Student: The target is a PadR N-terminal domain-containing transcription regulator from Actinomycetes: MSVIERRSLVLRGVLDLCLLSLLGERPVYGYELTERLAERDLLVSGGSAYPLLARLEKAGLVTSDKRPSLSGPPRKYYSLSETGIEALKSGTAEWIAISSSVTSLLQSPKPSTDNRTGVA

The starting design is an 82-residue minibinder: MPYYLEKYGSEEEAEKALREFLSDQFGFNEKDVKLLKRLYKERGLPYEALLDGAYLLQYFEKFSELAEIFEEAIKEVLRRKQ

How does it sit on the target?

Tutor: It has no reliable placement, so we cannot yet assign it contacts. Every structure here is modelled, and every effect on binding is a prediction rather than a measurement. Each round mutates the incumbent, the best binder so far, and is judged against it.

Student: What is your verdict on F60V: a help, a hindrance, or neither?

Tutor: A predicted hindrance. A binder loop trades an aromatic ring for a small branched side chain. Neither version docks convincingly, so contacts cannot tell us why.

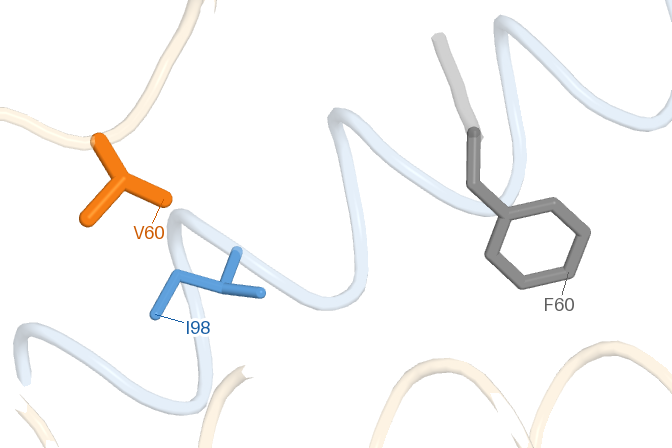
F60V with target I98, the old binder laid onto the new pose: old side chain gray, new orange, target residues blue. Dashes in these pictures mark polar contacts in a single prediction; the text counts only contacts that most of the models share.

Student: Consider F21E with F28D. Do they raise, lower, or preserve binding?

Tutor: They lower it, in the model. Phenylalanines in the binder's second helix and a nearby loop become acids. Losing hydrophobic surface may hurt, but both poses are uncertain.

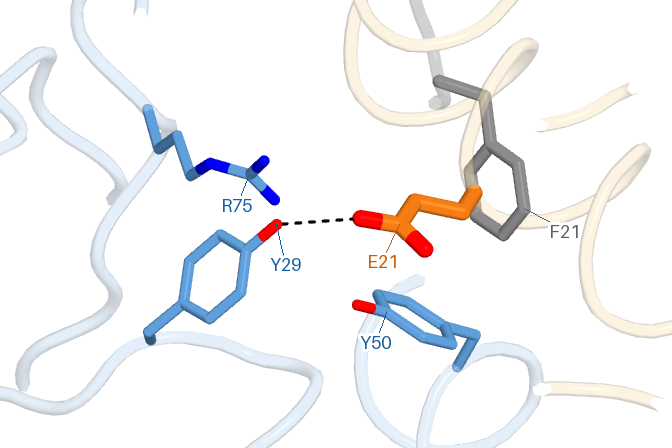
F21E with target Y29, Y50 and R75.

Student: Do F21M and D24W reduce the binder's hold?

Tutor: Yes, the predicted hold is reduced. Its second helix swaps a ring for a flexible chain and an acid for a bulky ring, without settling on the target.

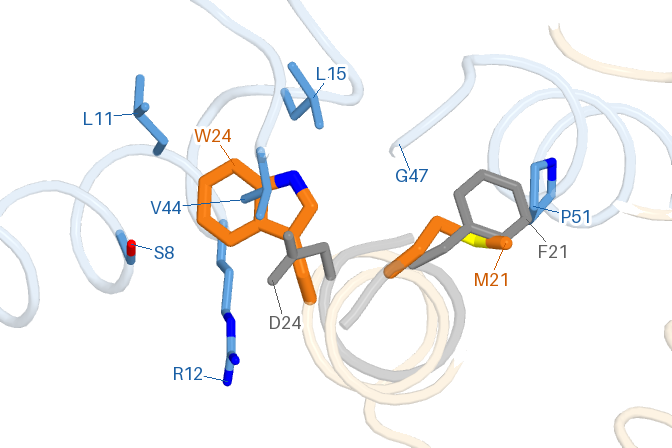
D24W and F21M with target L11, R12, V44 and P51, the old binder laid onto the new pose.

Student: True or false: Q58I makes a weaker binder.

Tutor: True, it is predicted to be weaker. A polar amide in the binder's fourth helix becomes a branched hydrocarbon, and no dependable contacts explain the loss.

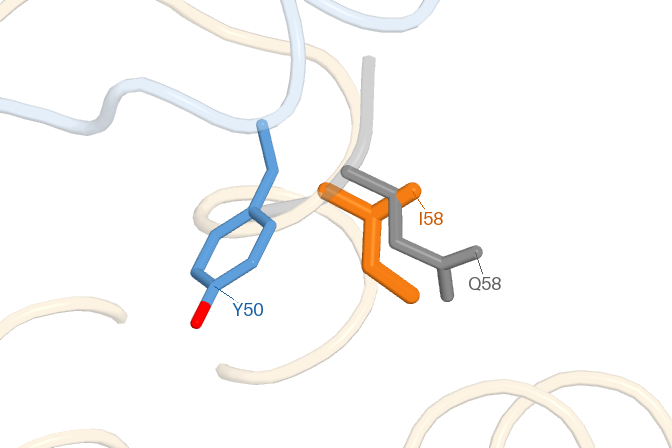
Q58I with target Y50.

Student: Are F26D and Q58G a help, a hindrance, or neither?

Tutor: A hindrance, by prediction. The binder's second helix loses a hydrophobic ring, and its fourth gains glycine, which tends to loosen helices. Either could matter; the placement remains unresolved.

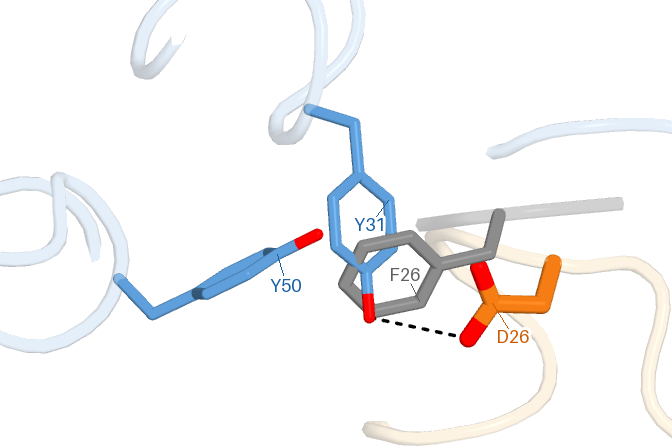
F26D with target Y31 and Y50.

Student: Take D24W with Y59M. Does binding rise, fall, or hold?

Tutor: Computed binding falls. Tryptophan again replaces the acid in the binder's second helix, while its fourth loses a tyrosine. There is no trustworthy pose to interpret.

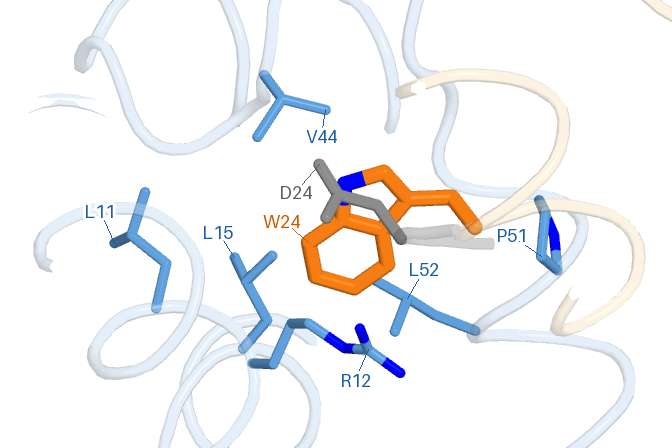
D24W with target R12, V44, P51 and L52, the old binder laid onto the new pose.

Student: Do F21Y and F26Y loosen the hold?

Tutor: Yes, the expected hold is looser. Both rings in the binder's second helix gain a hydroxyl, which is costly to bury without a partner, though the uncertain docking leaves that a guess.

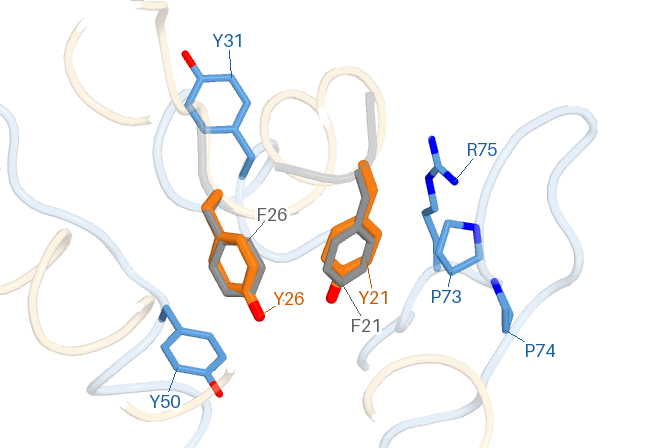
F26Y and F21Y with target Y31, Y50 and P73, the old binder laid onto the new pose.

Student: True or false: E20K with L56A weakens binding.

Tutor: False; predicted binding barely shifts. Reversing a charge in the binder's second helix and trimming a leucine in its fourth leaves the pose undefined. The starting design remains the incumbent.

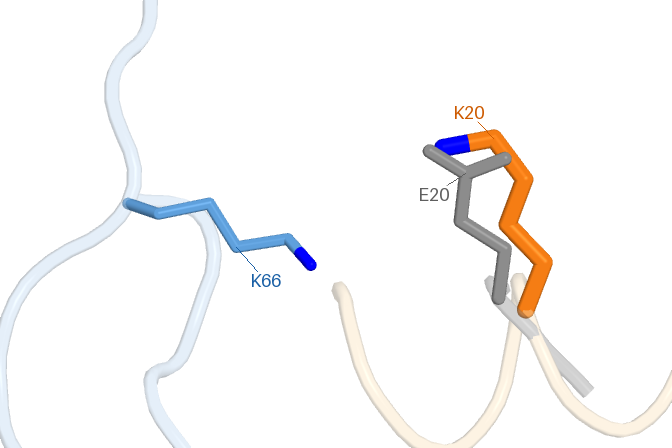
E20K with target K66.

Student: What is your verdict on N29G with L57M?

Tutor: A predicted help, and both mutations carry forward. The binder now has a credible pose. Its M57, in the fourth helix, rests against target Y50 and makes a backbone hydrogen bond to target S48. Its G29, in a loop, only grazes target P73.

Unbranched methionine may fit against the ring more easily than leucine, while glycine may let the loop turn more freely. They arrive together, so neither gets sole credit.

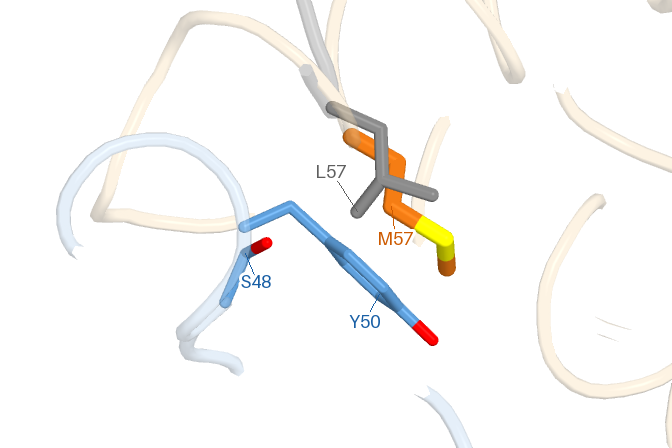
L57M with target S48 and Y50.

Student: Consider D24T with Y59F. Do they raise, lower, or preserve binding?

Tutor: They sharply lower predicted binding, and the pose becomes unreliable. In the incumbent, D24 forms a salt bridge with target K66, and meets target K76 through packing and a hydrogen bond between backbones. Binder Y59 only brushes target P51. Neutral threonine cannot keep the salt bridge, a plausible cause, although losing the tyrosine hydroxyl may also matter.

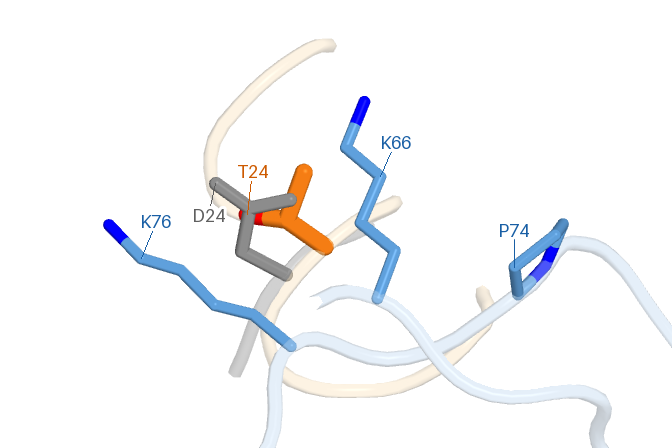
D24T with target K66, P74 and K76.

Student: Does F26M reduce the hold?

Tutor: No, the modelled hold becomes firmer, making this the incumbent. Both old and new side chains lie against target Y31, and binder S23 loses its hydrogen bond to the backbone of target P74, so contacts alone do not explain the gain. Perhaps a flexible, nonpolar chain fits Y31 better. That agrees with aspartate and tyrosine faring worse here, though each came with another mutation.

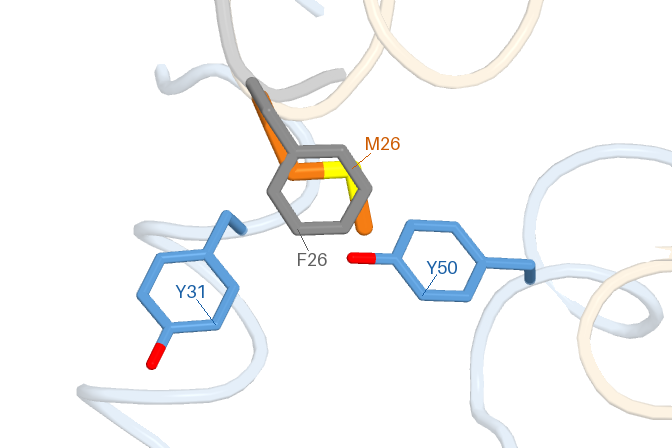
F26M with target Y31 and Y50.

Student: True or false: S23W with E68T makes a weaker binder.

Tutor: True, far weaker by prediction, with no clear placement left. Binder S23 sits against target P73, where tryptophan may be too large. Binder E68, in the fifth helix, hydrogen-bonds to target S45 and packs against target G46, which the shorter threonine may not reach. Either change could be responsible.

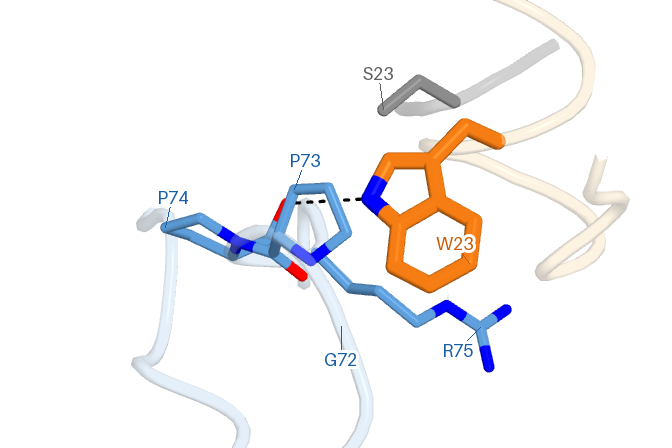
S23W with target G72, P73, P74 and R75.

Student: Are Q25W and E61Q a help, a hindrance, or neither?

Tutor: A large predicted hindrance. Q25, in the binder's second helix, nestles against target Y50 and Y78 and hydrogen-bonds to Y78. Tryptophan keeps the backbone hydrogen bond with target Y31 and spreads over target G30, Y31, T34, A49, Y50 and L53, but loses Y78.

In the binder's loop, Q61 still touches target P51 but lacks the salt bridge E61 makes with target R55. Binder Q58 also replaces M57 against target Y50. The broader packing apparently fails to repay the lost polar pairings.

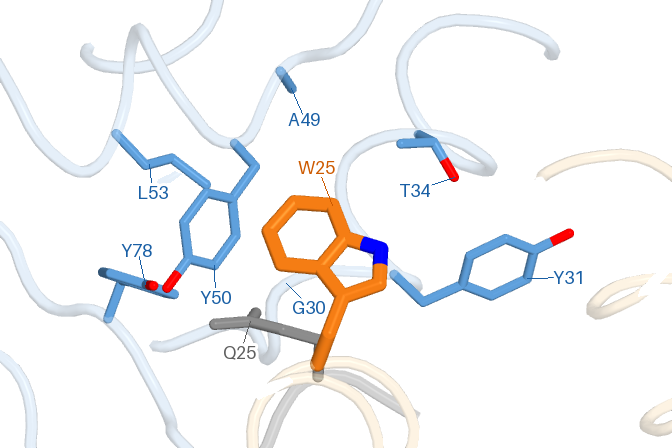
Q25W with target Y31, T34, Y50, L53 and Y78.

Student: Take S23A with F63A. Does binding rise, fall, or hold?

Tutor: Computed binding rises, and the pair joins the incumbent. Binder A23 keeps serine's contact with target P73, and A63, in a loop, keeps phenylalanine's contact with target G46. Elsewhere, binder M57 gains packing against target S48, binder E61 forms a backbone-to-backbone hydrogen bond with that serine, and binder A67 reaches target G46. Smaller side chains may let this target loop settle closer, though the two effects cannot be separated.

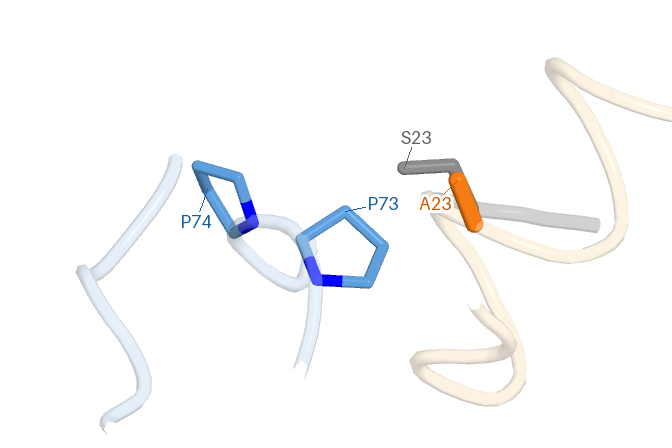
S23A with target P73 and P74.

Student: Do F21D and Y59V reduce the hold?

Tutor: Yes, the predicted hold drops greatly, and the docking turns uncertain. Binder F21 leans on target Y50, an aromatic surface that a short, charged aspartate probably suits poorly. Binder Y59 hardly meets target P51, but valine could disturb its helix.

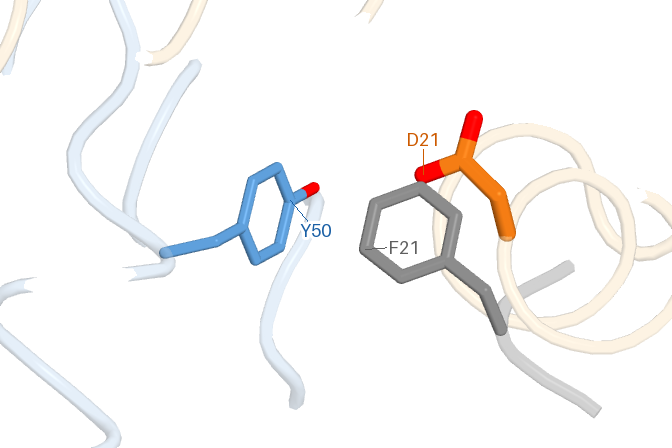
F21D with target Y50, the variant laid onto the earlier design's pose.

Student: True or false: Y59A with E71I weakens binding.

Tutor: True, it is expected to be much weaker. E71, in the binder's fifth helix, hydrogen-bonds to the backbone of target G46; isoleucine merely rests there, possibly leaving a polar group unpartnered. Binder position 59 skims target P51 either way, though its tyrosine might support the binder's own fold.

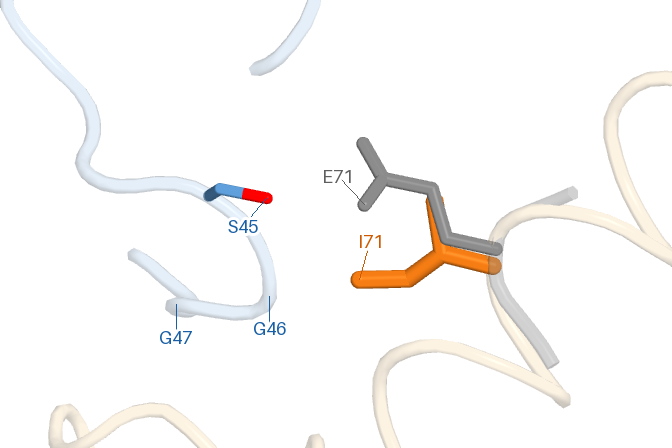
E71I with target S45, G46 and G47.

Student: Which design ranks best overall?

Tutor: The one carrying S23A, F26M, N29G, L57M and F63A. Its predicted binding is far better than the start's, and its interface is modelled with confidence. Its sequence is: MPYYLEKYGSEEEAEKALREFLADQMGFGEKDVKLLKRLYKERGLPYEALLDGAYLMQYFEKASELAEIFEEAIKEVLRRKQ

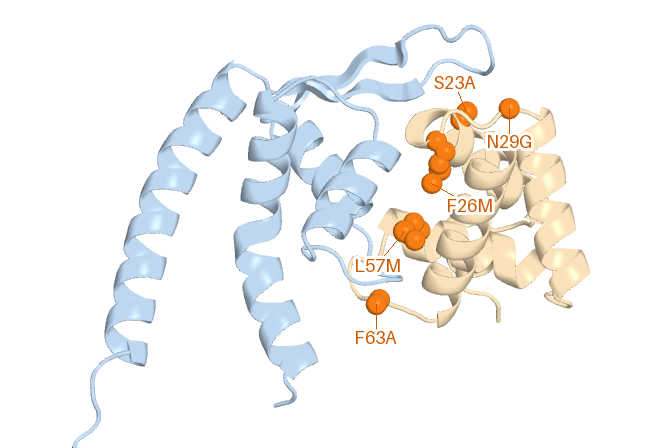
The final complex, target pale blue and binder pale orange, with side chains that differ from the start as orange spheres.

Student: What does this target want from a binder?

Tutor: The predictions favor nonpolar cover for its tyrosines: binder F21 and M57 on target Y50, and binder M26, I74 and L78 on target Y31. Only methionine at 26 shows its benefit in isolation.

Around that packing, they favor matched polar partners: the binder's acidic D24 and E61 for target K66 and R55, its Q25 amide for target Y78, and its E68 and E71 for target S45 and the G46 backbone. Small alanines suit the target's loops, with binder A23 at target P73, and binder A63 and A67 at target G46.

They disfavor tryptophan at binder positions 23 to 25, acids at 21 or 26, removing the interface acids, and replacing binder Y59, although those warnings all come from paired mutations. F60V and Q58I each rank worse alone in the starting design, for reasons the contacts do not reveal.